Target, SH3 domain-binding glutamic acid-rich-like protein: MPIIPATWKAEIIKKKQQDVLGFLEANKIGFEEKDIAANEENRKWMRENVPENSRPATGYPLPPQIFNESQYRGDYDAFFEARENNAVYAFLGLTAPPGSKEAEAQAKQQA

Starting minibinder, 78 residues: PSSSSKFFNKNGIPIISVPFNSKIFKELLKYFEKTPSTEKEMEKAFKKFFKDYKKKHGKLSPKEKNEYEIAKIILLNA

Here is the predicted structure of the unmutated complex.
Amino acid sequence: MPIIPATWKAEIIKKKQQDVLGFLEANKIGFEEKDIAANEENRKWMRENVPENSRPATGYPLPPQIFNESQYRGDYDAFFEARENNAVYAFLGLTAPPGSKEAEAQAKQQA
Amino acid sequence: PSSSSKFFNKNGIPIISVPFNSKIFKELLKYFEKTPSTEKEMEKAFKKFFKDYKKKHGKLSPKEKNEYEIAKIILLNA
Repeated sequence: MPIIPATWKAEIIKKKQQDVLGFLEANKIGFEEKDIAANEENRKWMRENVPENSRPATGYPLPPQIFNESQYRGDYDAFFEARENNAVYAFLGLTAPPGSKEAEAQAKQQA
Repeated sequence: PSSSSKFFNKNGIPIISVPFNSKIFKELLKYFEKTPSTEKEMEKAFKKFFKDYKKKHGKLSPKEKNEYEIAKIILLNA
């Protein structure tokens, strides 16, 4: 069974966080980072707002965790899947920009 | 008000994160570069790191305690 160094685990989490934040920046979607290590109140906020049925089967919910106001939207895997399906704005609880591929895909699915 | 300097402050998408950039995180990650990373060895290393960090830097602040605990949970479960 392969052993993953602790530094590599931290790098993977940082990269997933950067992937989410980079997408938001590229699409001019505002965001607020809630650092759960630096602020215990952010940790409490996460515990109170991540539904129990949304926890990964394999253990502790890992960053990044994505919300809209206080409504839980999902983790990195959910974000990645939404992006592959041209459904990122829907995943975020936002309206896709007119003329975007996501807006076209949504129109075709509902038509 | 907590704010993002990039786009806006109040209605931004909340993202739970751990940037791994605090002093205690940086020292912890350096410590683990030199320490083998089996799960059992990591548990022992966390205990030793905590004792050594307290000895070097004194009593941990509430923030540092939370940072240590989060690093432990995340790295043992990731």

The site centred on the target's strands F31–D35 and Q65–N68, which both formed backbone hydrogen bonds with the binder's second strand. Binder helix 3 lay against target I36, A37, R43 and Y60, while helix 1 met the target helix around A6–A10. All structures and outcomes here were computed, and none was tested at the bench. Each step made replacements in the incumbent, the best binder up to that point.

## Step 1: P1Q and N77H

P1Q with N77H left predicted binding unchanged. Binder position 1 had no lasting contact in either form. At the end of helix 3, N77 had rested on target Y60, whereas histidine only grazed target K9 and T58, an apparently tolerable loss. The starting design remained the incumbent.

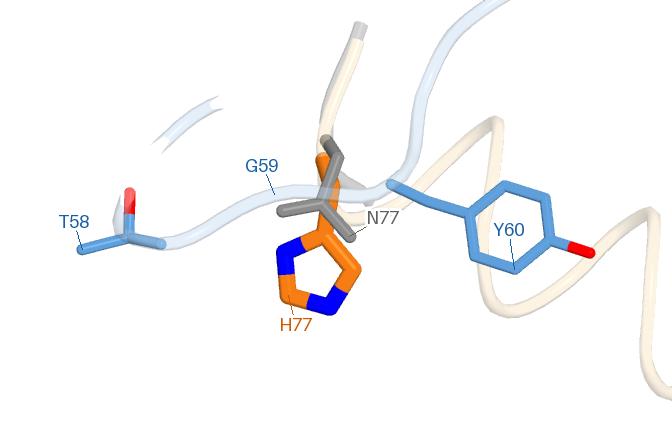
N77H beside target T58, G59 and Y60, with the old side chain gray, the new one orange and target residues blue. These views use one predicted model apiece and draw its polar contacts as dashes; the description keeps to bonds found in a majority of the models.

## Step 2: P14K and S17D

P14K and S17D, both in strand 2, were together predicted to be harmless, and neither was kept. Lysine formed a salt bridge with target E69. Aspartate lost serine's hydrogen bond to target E33 and put a negative charge near that residue and target D35. Attraction and repulsion may have cancelled, while both positions retained their backbone pairing.

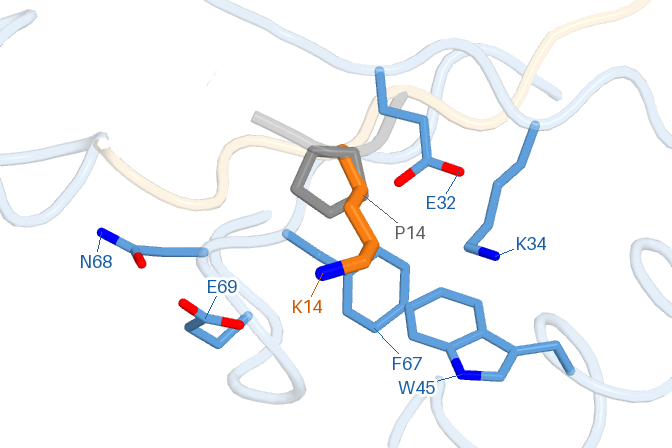
P14K with target K34, W45, F67 and E69.

## Step 3: I16Y, S17T and N77H

Combining I16Y, S17T and N77H made no real difference to predicted binding, so the incumbent stood. Tyrosine occupied isoleucine's place among target K34, I36, W45, M46 and F67 and also reached N42. Threonine preserved the hydrogen bond to target E33, and histidine lay on target T58 and Y60. Binder P14, however, lost its packing against target W45, N68 and E69.

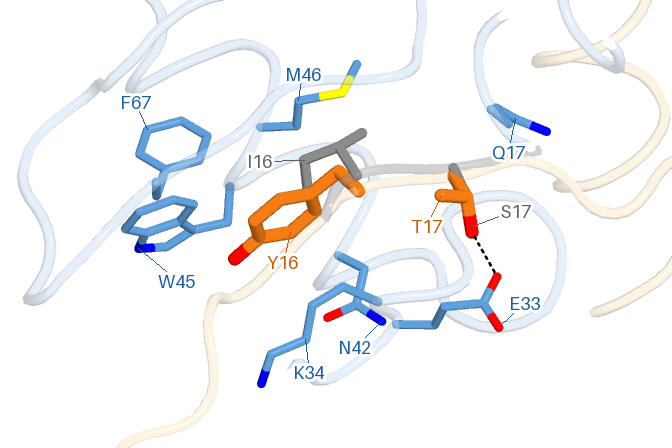
I16Y and S17T among target Q17, E33, N42, W45, M46 and F67.

## Step 4: I16Y, L75F and N77H

The variant carrying I16Y, L75F and N77H was predicted to bind better and became the incumbent. Y16 again reached target N42, and H77 touched target T58. In helix 3, F75 exchanged leucine's packing on target K9 and A10 for A6, keeping the backbone hydrogen bond to K9. Comparison with step 3 suggested that either phenylalanine helped or S17T had masked a gain from the shared replacements.

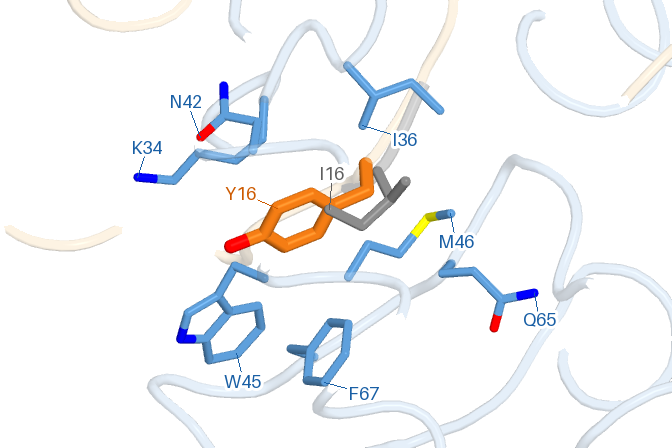
I16Y surrounded by target K34, I36, N42, W45, M46 and F67.

## Step 5: F20L and N66S

Predicted binding held level with F20L and N66S, which were not adopted. In the loop after strand 2, leucine still met target A10 and K14 but missed I13. In helix 3, serine lost asparagine's contacts with target I36 and E40, yet still hydrogen-bonded to the A37 backbone and to R43. A small polar side chain seemed sufficient there.

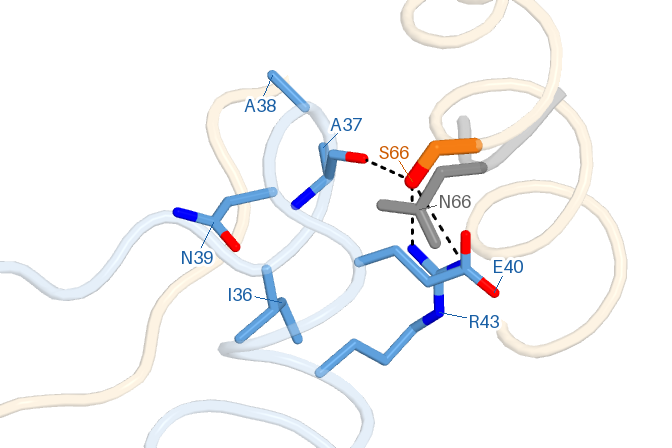
N66S near target I36, A37, E40 and R43.

## Step 6: Y16A and L29P

Y16A plus L29P was expected to hurt, and the pair was dropped. Of tyrosine's side-chain partners, alanine retained only target M46, probably leaving the pocket underfilled. Proline nearly lost leucine's contact with target T7 and, lacking an amide hydrogen, could also have disturbed helix 1.

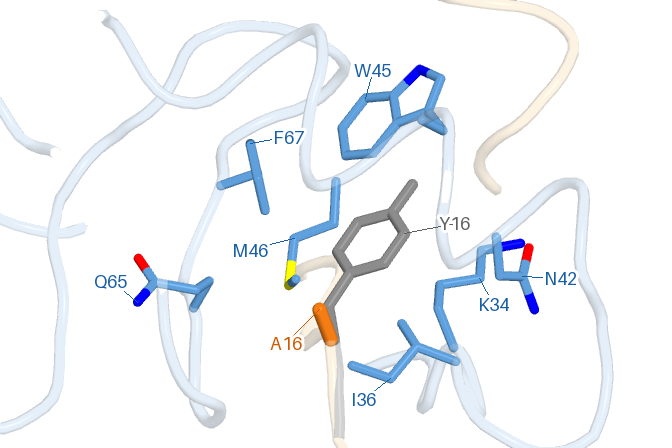
Y16A with target K34, I36, N42, W45, M46 and F67.

## Step 7: I15N, I74Y and H77Y

With I15N, I74Y and H77Y, the design was far inferior by the score and was set aside. It could not be placed reliably on the target, so its contacts were unknown. Binder I15 had nestled against target L21, L24 and I66, a hydrophobic patch that would poorly suit a polar amide. Tyrosines might also have crowded the former contacts of I74 and H77 with target I13 and T58.

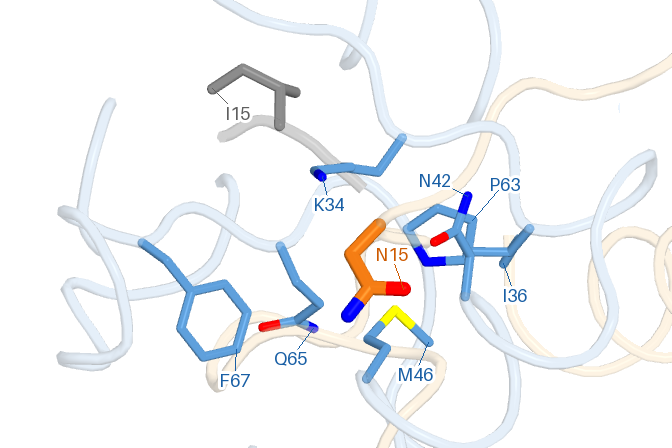
I15N, with the variant laid onto the earlier design's pose, near target K34, I36, Q65 and F67.

## Step 8: Y16V, S17G and T35I

Y16V, S17G and T35I reduced predicted binding and were discarded. Valine touched most of tyrosine's partners but fell short of target N42. Glycine gave up packing on target Q17 and may have loosened the strand. Binder T35, in a loop, had hydrogen-bonded to the backbone of target A6, which isoleucine's side chain could not do.

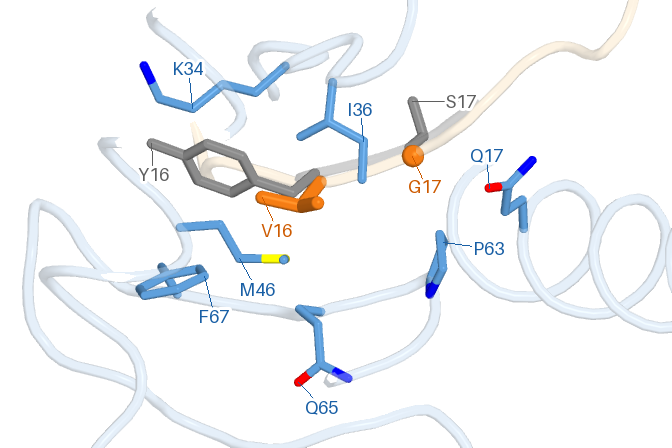
Y16V and S17G beside target Q17, K34, I36, M46 and F67.

## Step 9: V18T, P19L and F75Y

The set V18T, P19L and F75Y was predicted to bind worse and was not kept. Binder V18 had packed against target I36 and P63 and made a backbone hydrogen bond to Q17, whereas threonine bonded to target D35. L19 left target D35 and just brushed A37, while Y75 lay on target A6, T7 and K9. The binder shifted on the target, possibly because position 18 had lost its hydrophobic anchoring.

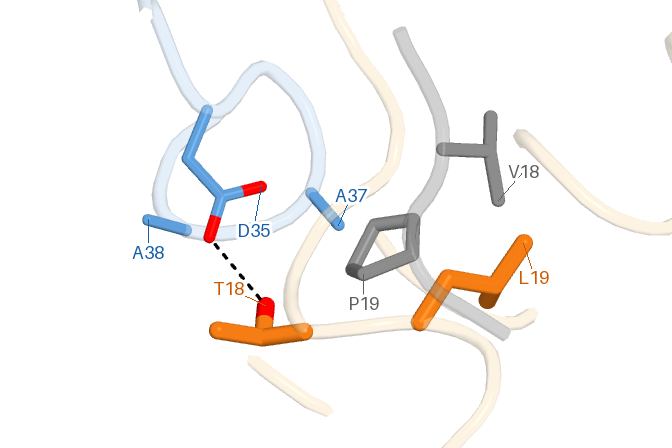
V18T and P19L near target D35, A37 and A38, with the old binder laid onto the new pose.

## Step 10: I13K, P19H and H77D

I13K, P19H and H77D proved neutral in the prediction, leaving the incumbent in place. At the start of strand 2, lysine kept its packing on target F31 and its backbone pairing with E32, but lost the pairing with G30. D77 let go of target T58. Histidine, which unlike proline has a backbone amide hydrogen, added hydrogen bonds to target E33 and D35, perhaps balancing those losses.

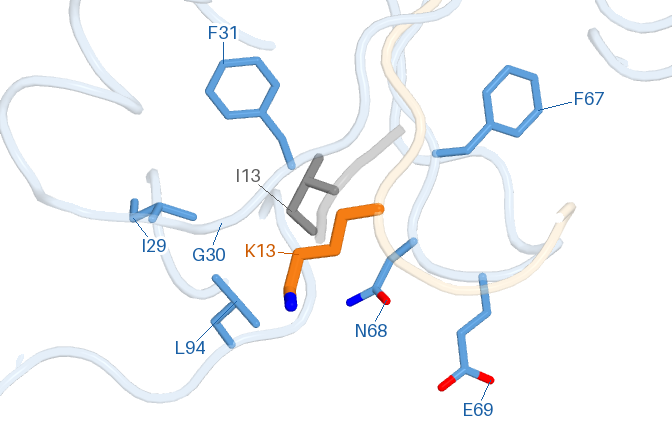
I13K with target G30, F31, N68 and L94.

## Step 11: K6A, N66I and F75Y

Predicted binding fell sharply with K6A, N66I and F75Y, and none was retained. Binder K6 had scarcely reached target G30, so alanine removed little contact. I66 packed on target A37 and E40 but lost asparagine's hydrogen bonds to the I36 and A37 backbone and to R43, a plausible cause. Y75 also lost the backbone hydrogen bond to target K9, so the cost could have been shared.

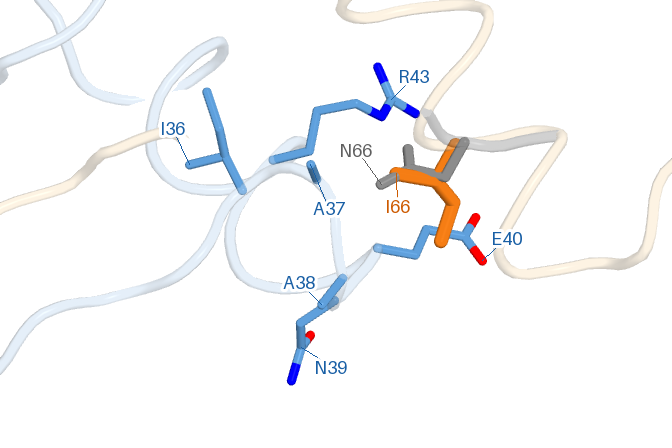
N66I next to target I36, A37, E40 and R43.

## Step 12: Y16V and S17R

Y16V with S17R was predicted to be harmful, and the incumbent stayed. Valine here lacked tyrosine's contacts with target K34, N42, W45 and F67. Arginine gained a salt bridge to target E33 and packing on L21, which apparently could not make up for the emptier pocket.

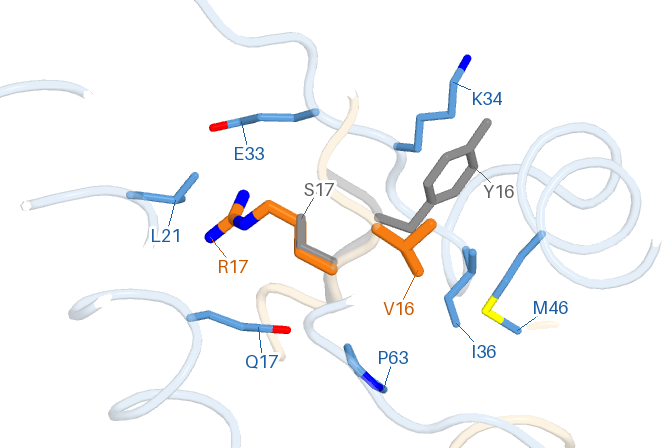
Y16V and S17R among target Q17, L21, E33, K34, I36 and M46.

## Step 13: S5R and I70V

S5R and I70V improved predicted binding, giving a new incumbent. Neither serine nor arginine at position 5, in strand 1, held a stable contact at this stage. In helix 3, the smaller valine kept isoleucine's packing on target I36 and R43 and added A37. Isoleucine had also reached that residue in several variants, so the contacts did not clearly explain the gain.

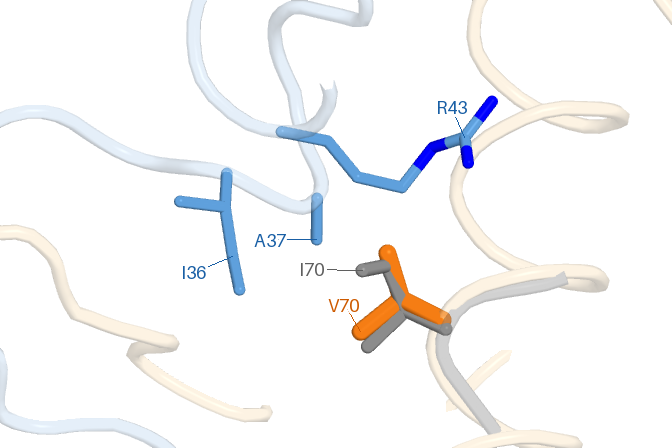
I70V against target I36, A37 and R43.

## Step 14: T38A, E39F and N66Y

T38A, E39F and N66Y were expected to hurt badly and were rejected. No dependable binding arrangement emerged. Binder T38 and E39, at the start of helix 2, had only skimmed target I3, whereas N66 had hydrogen-bonded to target I36, A37 and R43. A bulky ring may not have fitted that polar niche, although effects of the other replacements on the fold could not be excluded.

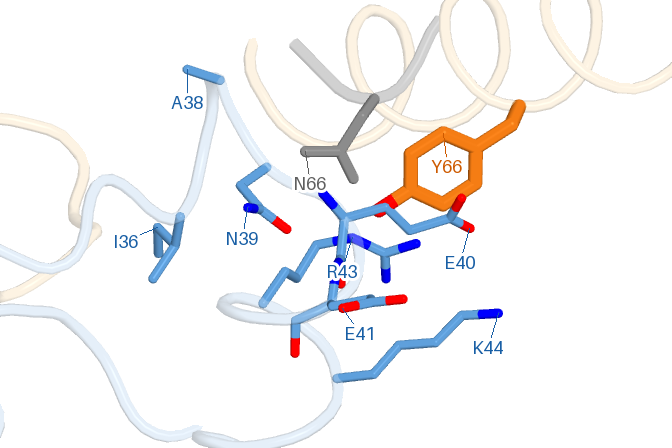
N66Y, with the variant laid onto the earlier design's pose, beside target I36, N39, E40 and R43.

## Step 15: R5S and Y16I

Restoring two starting residues through R5S and Y16I was predicted to weaken binding, so R5 and Y16 stayed. Position 5 again had no persistent contact. Isoleucine held on to target K34, M46 and F67 but lost I36, N42 and W45. This suggested that the larger ring filled the pocket better, though R5S may have contributed.

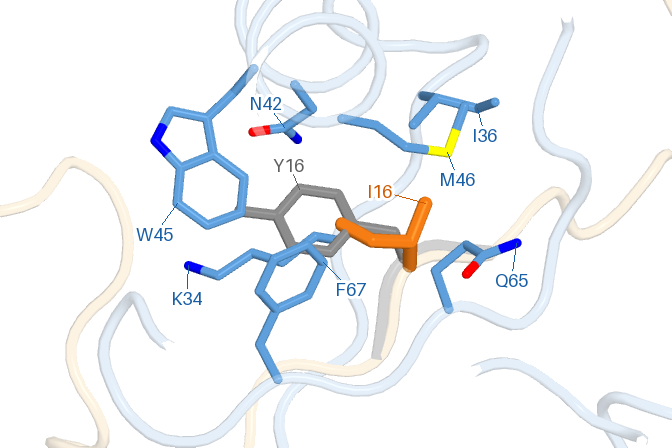
Y16I with target K34, I36, N42, W45, M46 and F67.

## Step 16: P19L and F20Q

The loop replacements P19L and F20Q were inferior by the score and went no further. Leucine added a backbone hydrogen bond to target D35. Glutamine bonded to the backbone of target A10 but lost phenylalanine's packing on I13 and K14. Since leucine at position 20 had been tolerated in step 5, this helix surface seemed to prefer a hydrophobic partner.

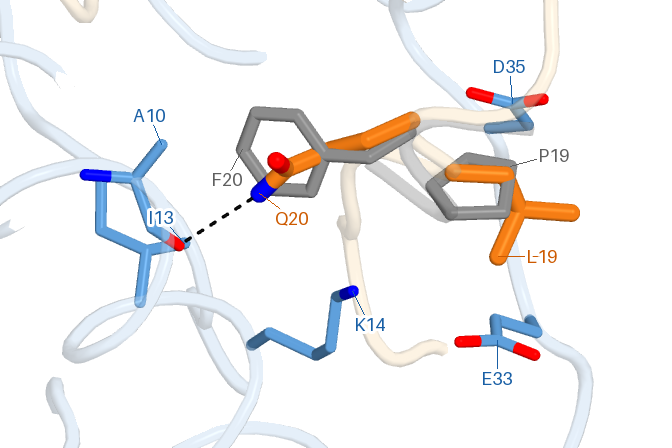
F20Q and P19L near target A10, I13, K14 and D35.

## Step 17: F32T, I73N and L76M

Predicted binding declined with F32T, I73N and L76M, so the incumbent was unchanged. In helix 1, threonine all but lost phenylalanine's contact with target A6. In helix 3, N73 stayed against target Y60 and added a hydrogen bond to its backbone, while position 76 remained marginal to target K9. Replacing two hydrophobic side chains with polar ones may have cost more than that bond returned.

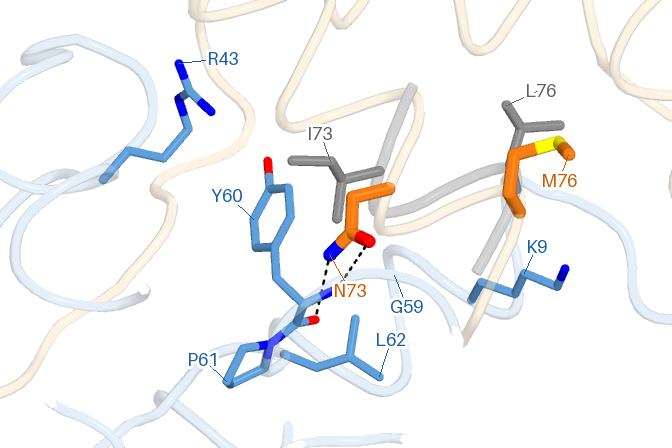
I73N and L76M beside target K9, G59, Y60 and L62.

## Step 18: P14L, P19N and F25L

Together, P14L, P19N and F25L were predicted to be helpful, and all were kept. L14 retained backbone pairing with target F67 but shed proline's packing on K34 and F67. N19 traded packing on target D35 for a backbone hydrogen bond, and L25 in helix 1 drew away from target A37. Binder G12 gained backbone pairing with target E69, while I13 lost its pairing with target G30. Removing prolines may have eased strand pairing, but no replacement was tested alone.

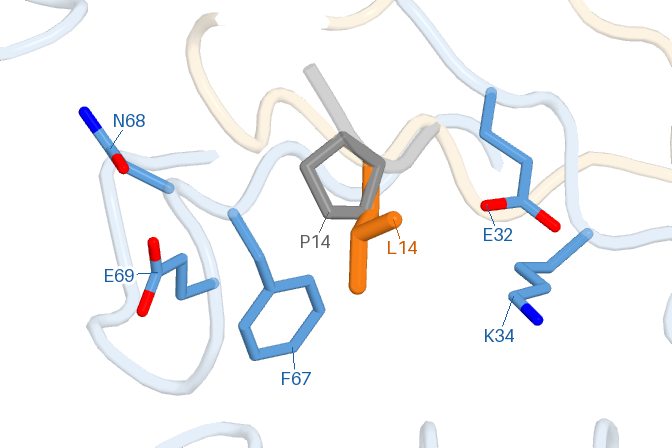
P14L with target E32, K34, F67, N68 and E69.

## The resulting design

The best design overall came from step 18 and carried S5R, P14L, I16Y, P19N, F25L, I70V, L75F and N77H. It was predicted to bind far better than the start, with a confidently modelled interface in which R5 now touched target E33.

Final sequence: PSSSRKFFNKNGILIYSVNFNSKILKELLKYFEKTPSTEKEMEKAFKKFFKDYKKKHGKLSPKEKNEYEVAKIIFLHA

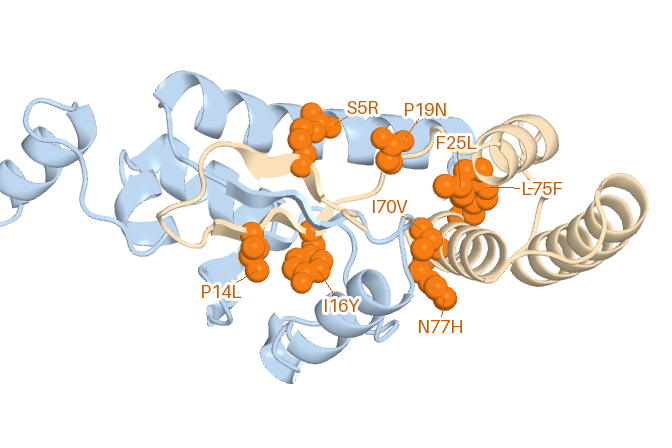
The whole final complex, with the target pale blue, the binder pale orange and side chains that differ from the start as orange spheres.

## What the target wants

The predictions favored a binder strand paired with target E32–I36 on one side and Q65–E69 on the other. They favored hydrophobic I15 against target L21, L24 and I66, aromatic Y16 in the pocket by target N42, W45 and M46, and nonpolar V18 against target I36 and P63. Binder position 20 suited phenylalanine or leucine. In helix 3, the preference was for a small hydrogen-bonding residue at 66, asparagine or serine, facing target A37 and R43, alongside hydrophobic V70, I73, I74 and F75. Binder positions 13, 14 and 77 accepted varied chemistry.

Most replacements came in groups, so individual preferences remained inferences. On that basis, the predictions argued against smaller side chains at binder position 16, polar ones at 15, 18, 20, 32 or 73, bulky or purely hydrophobic ones at 66, leucine at 19 and tyrosine at 75. New salt bridges or hydrogen bonds did not reliably compensate for lost hydrophobic packing.